The target was a DUF2949 domain-containing protein from Cyanophyceae, possibly a single domain of it.

Target sequence: MTTSQGQEIMEFNLQVTELGRFLQEELTISPAEISLVMQKQEELKAPIPMLLWQYGLVSRSRLDHLFDWLESQN

Starting nanobody binder, numbered sequentially along the chain: QVQLVESGGGLVQAGGSLRLSCAASGFTSGNYVTHWYRQAPGKEREWVAAISSSGEFAHYADSVKGRFTISRDNAKNTVYLQMNSLKPEDTAVYYCNVFERISRGQTEEYWGQGTQVTVSS

Structure prediction before any mutation:
């Protein structure tokens, strides 16, 4: 069966990005929680920091830093 | 149960202004985020702006930054989208969307019916 490979690949790819490393290492966000956020981002196109905040995964003070960090990567 | 009622859409000339409202009721917690989305015919849905339930955070898509303002009236449990300097490309159905946080990693999602905004040149 080859049907579950895409979900693992997506979770792994975010996990190795600079954002994914920050989320896991600095904010202690689990791979399962990252997968949930990524699924919603693909569905809704909302900014990842807002999705993280609405799920209770990031504090208010860190939300501002996340938006600034993401803006600097563009 | 949560209900979202949108209003304030209509026809306006380019350069004009409109204020959209999203009145919400039935939340079981005080933790939610309200988003505005828009969708023009034949296009994918586009995120426009978001505000937290306390009003402490507001963020905008680049395409509307400086022209649109999202705000909240806590007494009325209503979120507003003030749209200024409207352009024909702002023409779309605008949707109110709310996520209510139940616990870490668990939310409930609600959508309004949409309100049409048409900007003529």
């Amino acid at each position: 069966m080859t049907t579950s490979q895409g979900q693992e690949i997506m979770e792994f790819n975010l996990q190795v990005t600079e954002l994914g490393r920050f989320l896991q290492e600095e904010l202690t966000i689990s791979p399962a929680e990252i997968s949930l956020v990524m699924q919603k981002q693909e569905e809704l196109k909302a900014p990842i920091p807002m999705l993280l905040w609405q799920y209770g995964l990031v504090s208010r003070s860190r939300l501002d830093h996340l938006f600034d960090w993401l803006e600097s990567q563009n | 149960q949560v209900q979202l009622v949108e209003s304030g859409g209509g026809l306006v000339q380019a350069g004009g202004s409109l204020r959209l409202s999203c009145a919400a009721s039935g939340f079981t917690s005080g933790n939610y985020v309200t988003h505005w989305y828009r969708q023009a015919p034949g296009k994918e849905r586009e995120w426009v702006a978001a505000i937290s339930s306390s009003g402490e955070f507001a963020h905008y898509a680049d395409s509307v930054k400086g022209r649109f303002t999202i705000s909240r009236d806590n007494a009325k449990n209503t979120v507003y989208l003030q749209m200024n300097s409207l352009k024909p490309e702002d023409t779309a159905v605008y949707y109110c969307n709310v996520f209510e946080r139940i616990s870490r990693g668990q939310t409930e999602e609600y959508w309004g019916q949409g309100t049409q905004v048409t900007v003529s040149s």

All structures and outcomes below reflect a computational view of the interface, and none was measured in a laboratory.

## Serine at position 104

In terms of predicted binding, R104S made the binder far inferior to the starting design, which remained the working design. In CDR3, Arg104 had formed a salt bridge with the target's Glu33 and rested against its Leu57. Serine has neither the charge nor the reach for this, which may explain why the variant could not be placed reliably on the target.

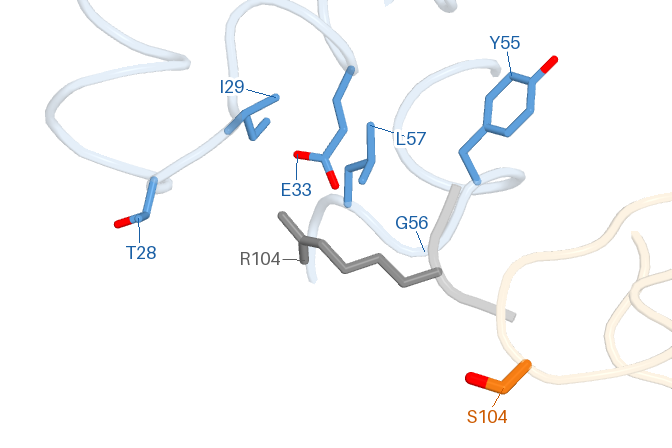
R104S, overlaid on the earlier pose near target Glu33 and Leu57, with the old side chain gray, the new one orange and target residues blue. These views use one predicted model apiece and draw its polar contacts as dashes; some don't hold up in repeat predictions, and the text doesn't count them.

## Positions 54 and 99

Due to S54D/F99N, the modelled interaction was reinforced, and this variant became the working design. In CDR2, Ser54 had lacked a stable contact, whereas Asp54 paired with the target's Arg60. In CDR3, Phe99 had lain against target Lys40, Leu44 and Gln54; the smaller, polar Asn99 touched only Gln54 but hydrogen-bonded to it. The binder's Arg45 lost its bond to the backbone of target Glu43. Either new polar contact could have accounted for the gain.

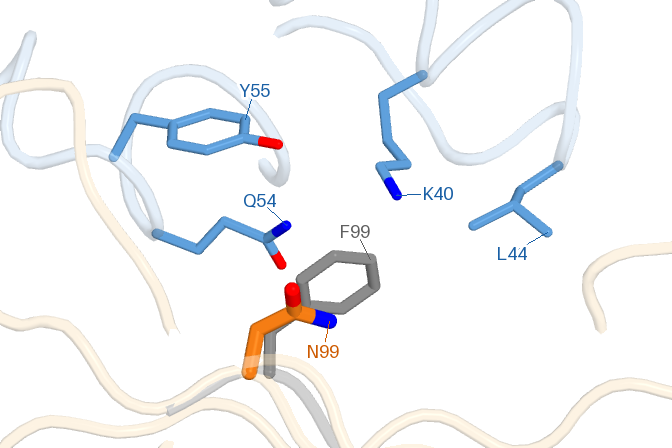
F99N beside target Lys40, Leu44 and Gln54.

## Aspartate at position 56

The next edit, E56D, neither raised nor lowered the predicted affinity and was not retained. Glu56 in CDR2 had formed a salt bridge with target Arg60, while the shorter Asp56 hydrogen-bonded to that residue through its backbone. This particular salt bridge therefore seemed dispensable, at least with the negative charge preserved.

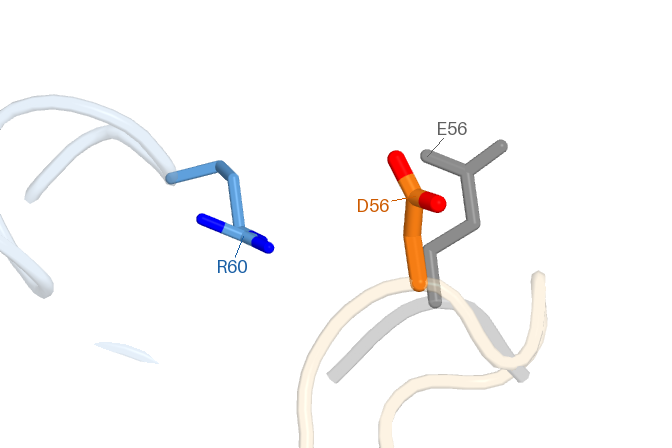
E56D beside target Arg60.

## Positions 101 and 109

Owing to R101K/E109D, the computed complex weakened, so both CDR3 edits were dropped. Arg101 had hydrogen-bonded to the target backbone at Trp53 and Gln54, whereas Lys101 only grazed that region. Asp109 lost the salt bridge from Glu109 to target Lys40, and the binder's Trp111 left target Leu44. Both charges were conserved, suggesting that side-chain length or shape mattered.

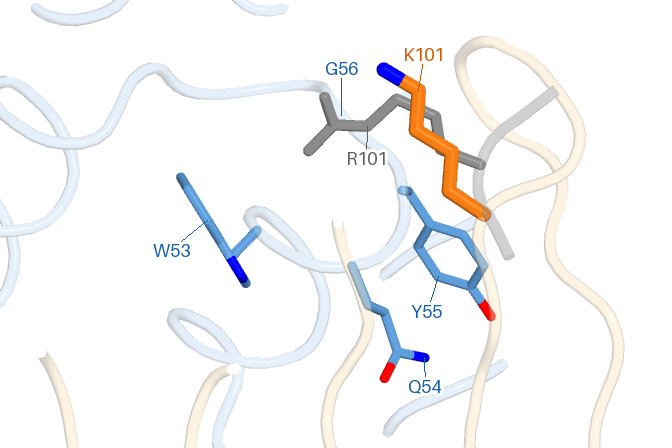
R101K beside target Trp53, Gln54 and Gly56.

## Positions 107 and 109

With T107D/E109T in place, the binder was predicted to underperform the working design, which was kept. Asp107 in CDR3 preserved the threonine's contact with target Tyr55 and added a hydrogen bond to target Gln54. Thr109, however, made no consistent contact, and the binder's Trp111 again left target Leu44. Losing the bridge to target Lys40 may have outweighed the new bond.

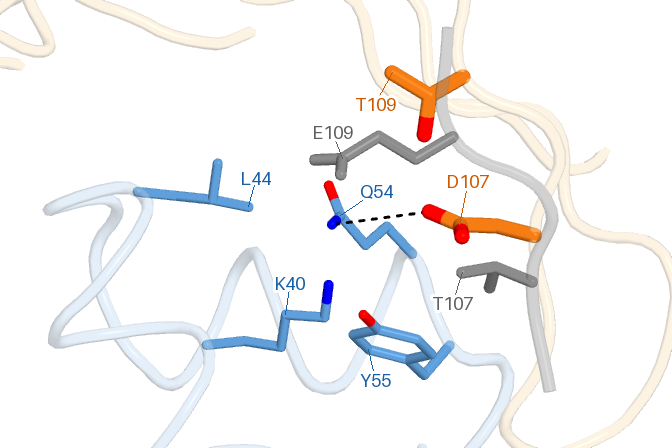
T107D/E109T near target Lys40, Leu44, Gln54 and Tyr55.

## Tyrosine at position 54

As a ligand for the target, the D54Y variant was predicted to be on par with the working design, and Asp54 stayed. Tyr54 gave up the salt bridge to target Arg60 without finding another partner. The binder's Phe57 and Arg101 gained contacts with target Trp53 and Tyr55, respectively, so either these compensated or the bridge contributed little.

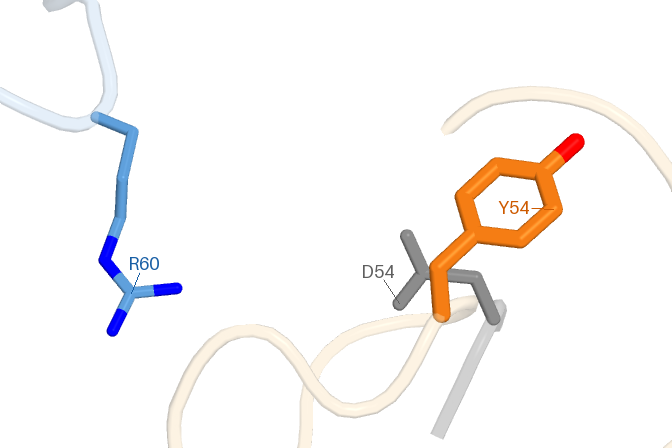
D54Y beside target Arg60.

## Positions 32 and 101

Y32T/R101V left the modelled interaction undisturbed and was not carried forward. Position 32 in CDR1 only brushed target Trp53, as either tyrosine or threonine. Val101 gave up the arginine's backbone hydrogen bonds and its contact with target Gly56, lying against target Gln54 instead. Nonpolar contact could apparently substitute for those bonds.

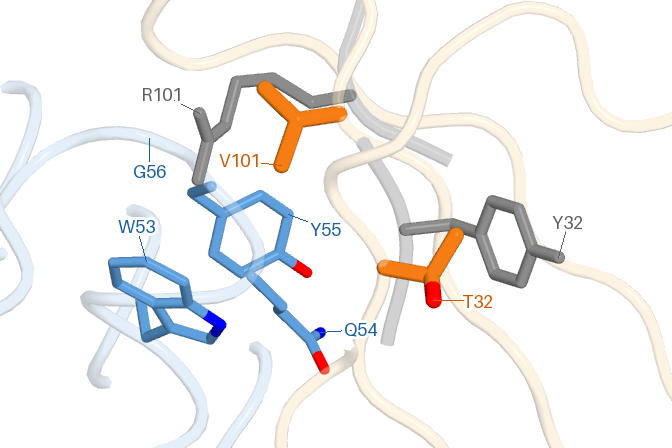
Y32T/R101V near target Trp53, Gln54 and Gly56.

## Leucine at position 109

A single edit, E109L, lowered the predicted affinity relative to the working design and was discarded. Leu109 met target Leu44, but the salt bridge to target Lys40 disappeared, as did the contact between the binder's Trp111 and that same Leu44. One hydrophobic contact had thus replaced another, probably leaving the lost charge pair as the cost despite new backbone hydrogen bonds elsewhere.

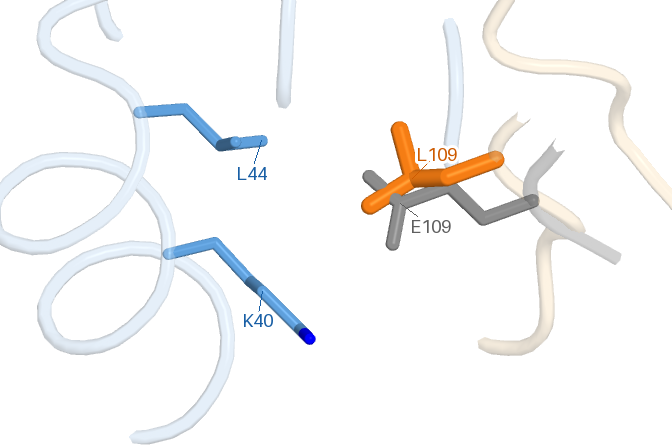
E109L beside target Lys40 and Leu44.

## Isoleucine at position 101

As a result of R101I, the computed complex strengthened, and the variant became the working design. Ile101 lacked the arginine's backbone hydrogen bonds but lay against both Gln54 and Gly56 of the target, where valine had reached only the former. The binder's Tyr37, Trp47 and Phe57 also gained contacts with target Ala46, Met50 and Trp53, respectively. A branched side chain of this size may have let the surfaces fit more closely.

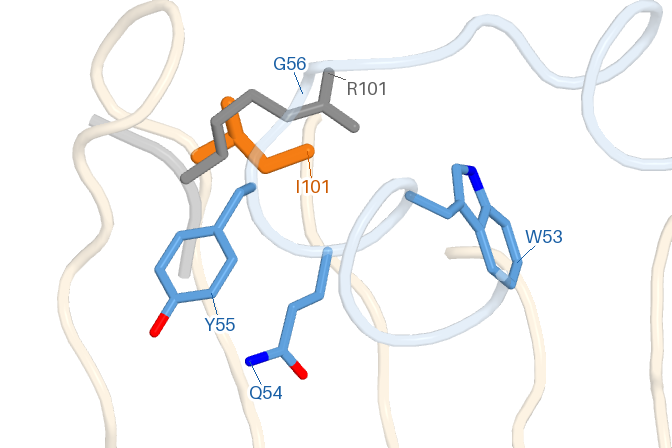
R101I beside target Trp53, Gln54 and Gly56.

## Positions 33 and 99

Carrying V33A/N99S, the binder was expected to fall far short of the working design, and neither edit was kept. In CDR1, Val33 had touched target Trp53 and Gln54, but Ala33 reached only Trp53. Ser99 still hydrogen-bonded to target Gln54, yet the binder's Ile101 lost contact with it and Glu109 lost its bridge to target Lys40. Shrinking both side chains may have loosened the fit around the glutamine.

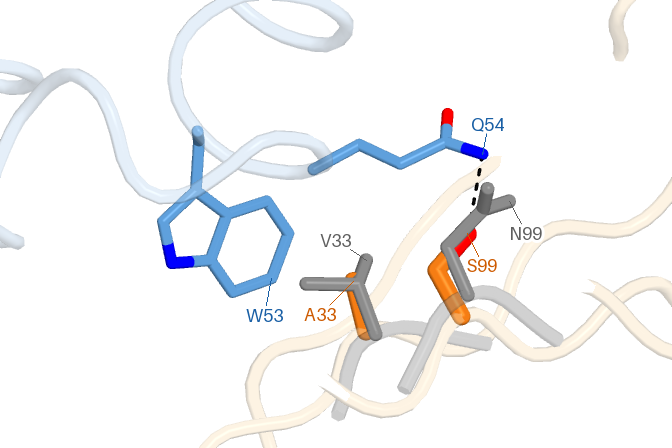
V33A/N99S beside target Trp53 and Gln54.

## Isoleucine at position 56

For predicted binding, E56I left the binder far inferior to the working design, and it was rejected. No dependable binding arrangement emerged. By this stage Glu56 made only marginal contact with target Arg60, so the contacts did not explain so large a loss. Since aspartate had been tolerated, an acidic or at least polar residue may have been needed here.

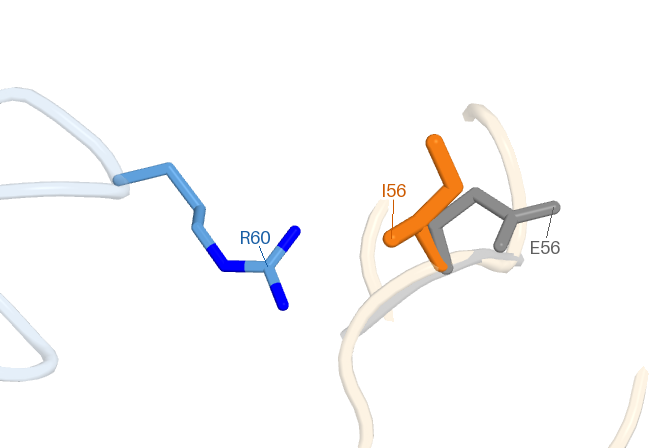
E56I overlaid on the earlier pose beside target Arg60.

## Aspartate at position 109

With E109D alone, the modelled interaction was undermined, and Glu109 was retained. Asp109 had no lasting contact with the target. The binder's Asn99 also lost its hydrogen bond to target Gln54, and Trp111 its contact with target Leu44. Aspartate, one methylene shorter than glutamate, presumably could not reach target Lys40.

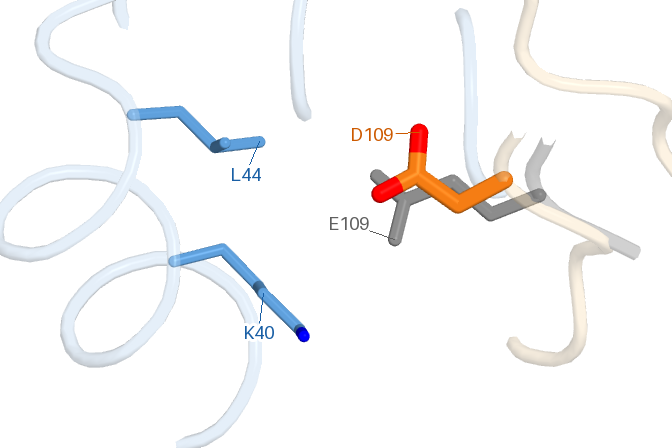
E109D beside target Lys40 and Leu44.

## Positions 59 and 104

The pair H59Y/R104K reduced the predicted affinity and was set aside. In CDR2, His59 had touched target Met50 and Phe67; Tyr59 kept Phe67 but exchanged Met50 for Pro47. Lys104 maintained the contacts with target Glu33 and Leu57 but lost the arginine's hydrogen bond to the backbone of target Thr28. The three neighboring contacts gained with R101I also gave way to others. Either edit could have been responsible.

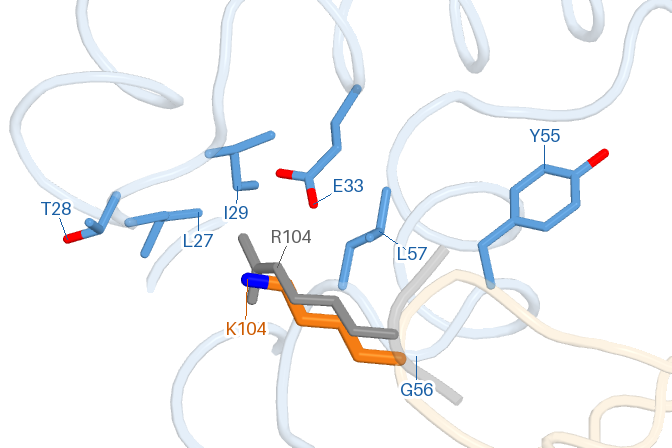
R104K near target Thr28, Glu33 and Leu57.

## Positions 51 and 101

Following I51T/I101V, the computed complex weakened, and the working design was unchanged. Position 51 in CDR2 scarcely met the target in either form. Val101 held target Gln54 but no longer reached Gly56, and the binder's Glu109 lost its salt bridge. This was consistent with a preference for isoleucine's extra carbon, although an indirect effect of Thr51 could not be excluded.

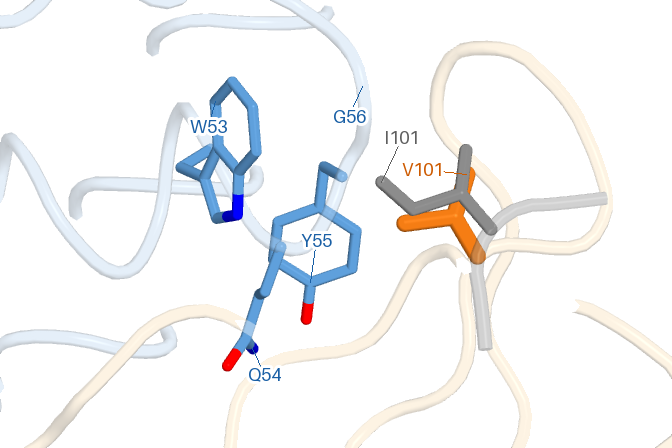
I101V beside target Gln54 and Gly56.

## Asparagine at position 57

With F57N in place, the binder was predicted to bind less well than the working design, so Phe57 stayed. This CDR2 ring had rested against target Trp53, Arg60 and Leu63. Asn57 kept only Leu63 and added a hydrogen bond to target Asp64, which apparently did not make up for the lost aromatic surface.

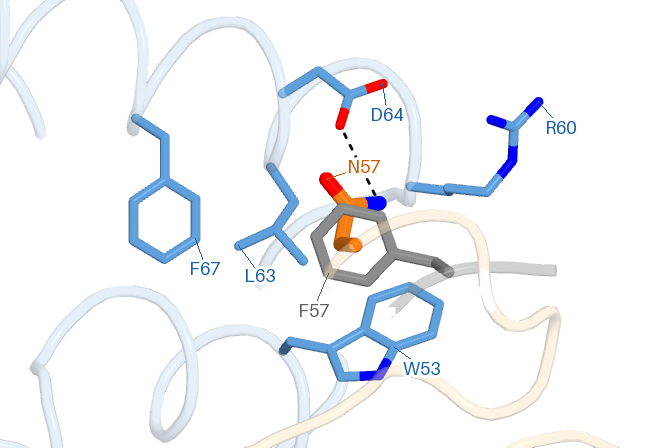
F57N near target Trp53, Arg60, Leu63 and Asp64.

## Histidine at position 57

In terms of expected binding, F57H made the binder far inferior to the working design and was not adopted. His57 retained target Trp53 and Arg60 but lost Leu63, while the binder's Ile101 and Trp111 lost target Gly56 and Leu44, respectively. The smaller, more polar ring probably covered this site poorly, though the local contacts did not fully explain why it fared worse than asparagine.

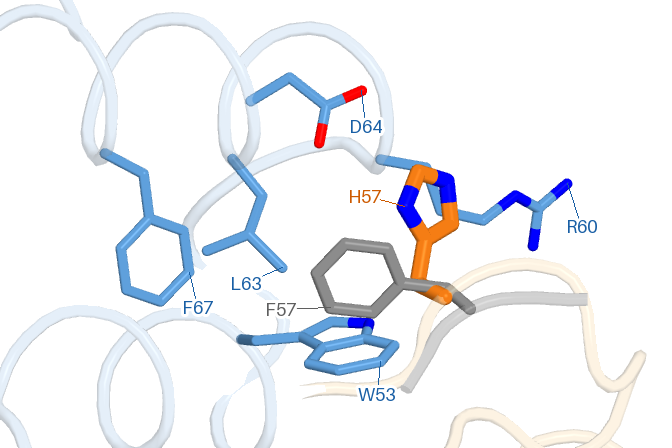
F57H near target Trp53, Arg60 and Leu63.

## Isoleucine at position 59

Due to H59I, the modelled interaction was weakened, and His59 was kept. Ile59 preserved contact with target Met50 and Phe67 and added Pro47. As in the variant containing Tyr59, however, the binder's Tyr37, Trp47 and Phe57 lost target Ala46, Met50 and Trp53, while other contacts formed. Histidine may have supported a better overall seating of the binder than either replacement.

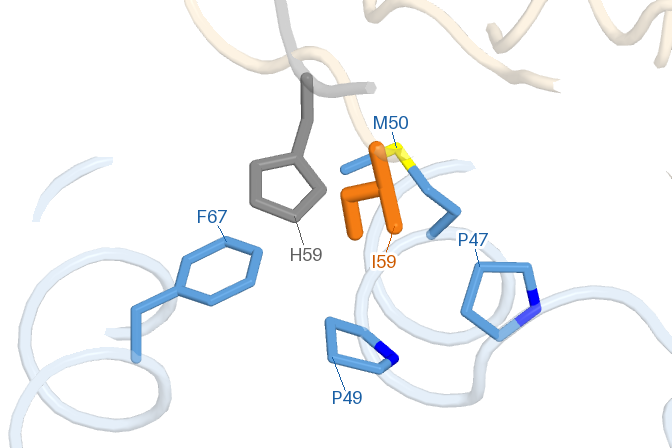
H59I near target Pro47, Met50 and Phe67.

## Tyrosine at position 57

The edit F57Y raised the predicted affinity, and the variant became the working design. Tyr57 kept the phenylalanine's contacts with target Trp53, Arg60 and Leu63 and added a hydrogen bond to target Asp64. It thus appeared to combine the large ring that asparagine and histidine lacked with the polar bond that asparagine had offered.

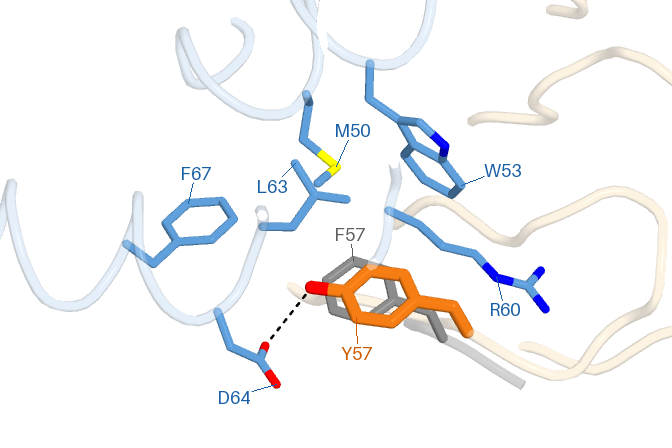
F57Y near target Trp53, Arg60, Leu63 and Asp64.

## Preferences of the target

The best design carried S54D/F57Y/F99N/R101I. It was predicted to bind far better than the starting nanobody, and its interface was modelled with confidence.

Final sequence: QVQLVESGGGLVQAGGSLRLSCAASGFTSGNYVTHWYRQAPGKEREWVAAISSDGEYAHYADSVKGRFTISRDNAKNTVYLQMNSLKPEDTAVYYCNVNEIISRGQTEEYWGQGTQVTVSS

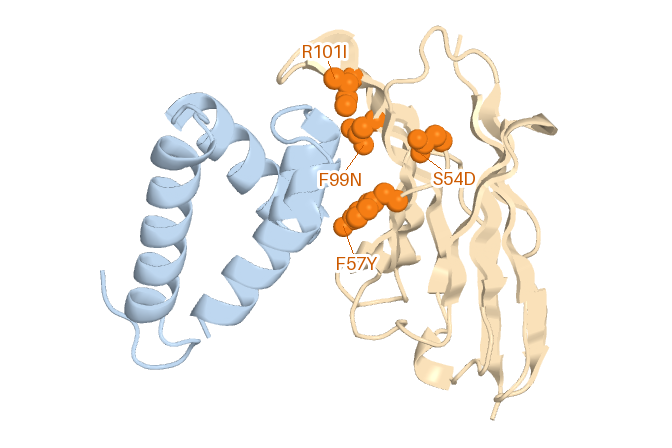
The final complex, with the target pale blue, the binder pale orange and the side chains that differ from the start as orange spheres.

The predictions favored two long, charged side chains in the binder's CDR3: Arg104, paired with target Glu33, and Glu109, paired with target Lys40. Around target Gln54 and Gly56 they favored the branched, nonpolar Ile101, together with Val33 and the hydrogen-bonding Asn99, although these last two were never tested singly. In CDR2 they favored Tyr57, which covered target Trp53, Arg60 and Leu63 while bonding to Asp64, along with His59 against target Met50 and Phe67 and an acidic residue at position 56. The binder's position 54 was more permissive, accepting aspartate or tyrosine.

The predictions disfavored serine at binder position 104, shorter or neutral residues at 109, smaller polar residues at 57, isoleucine at 56 or 59, and shrinking positions 33 and 99 together. An added contact was generally not enough when it came at the expense of existing ones.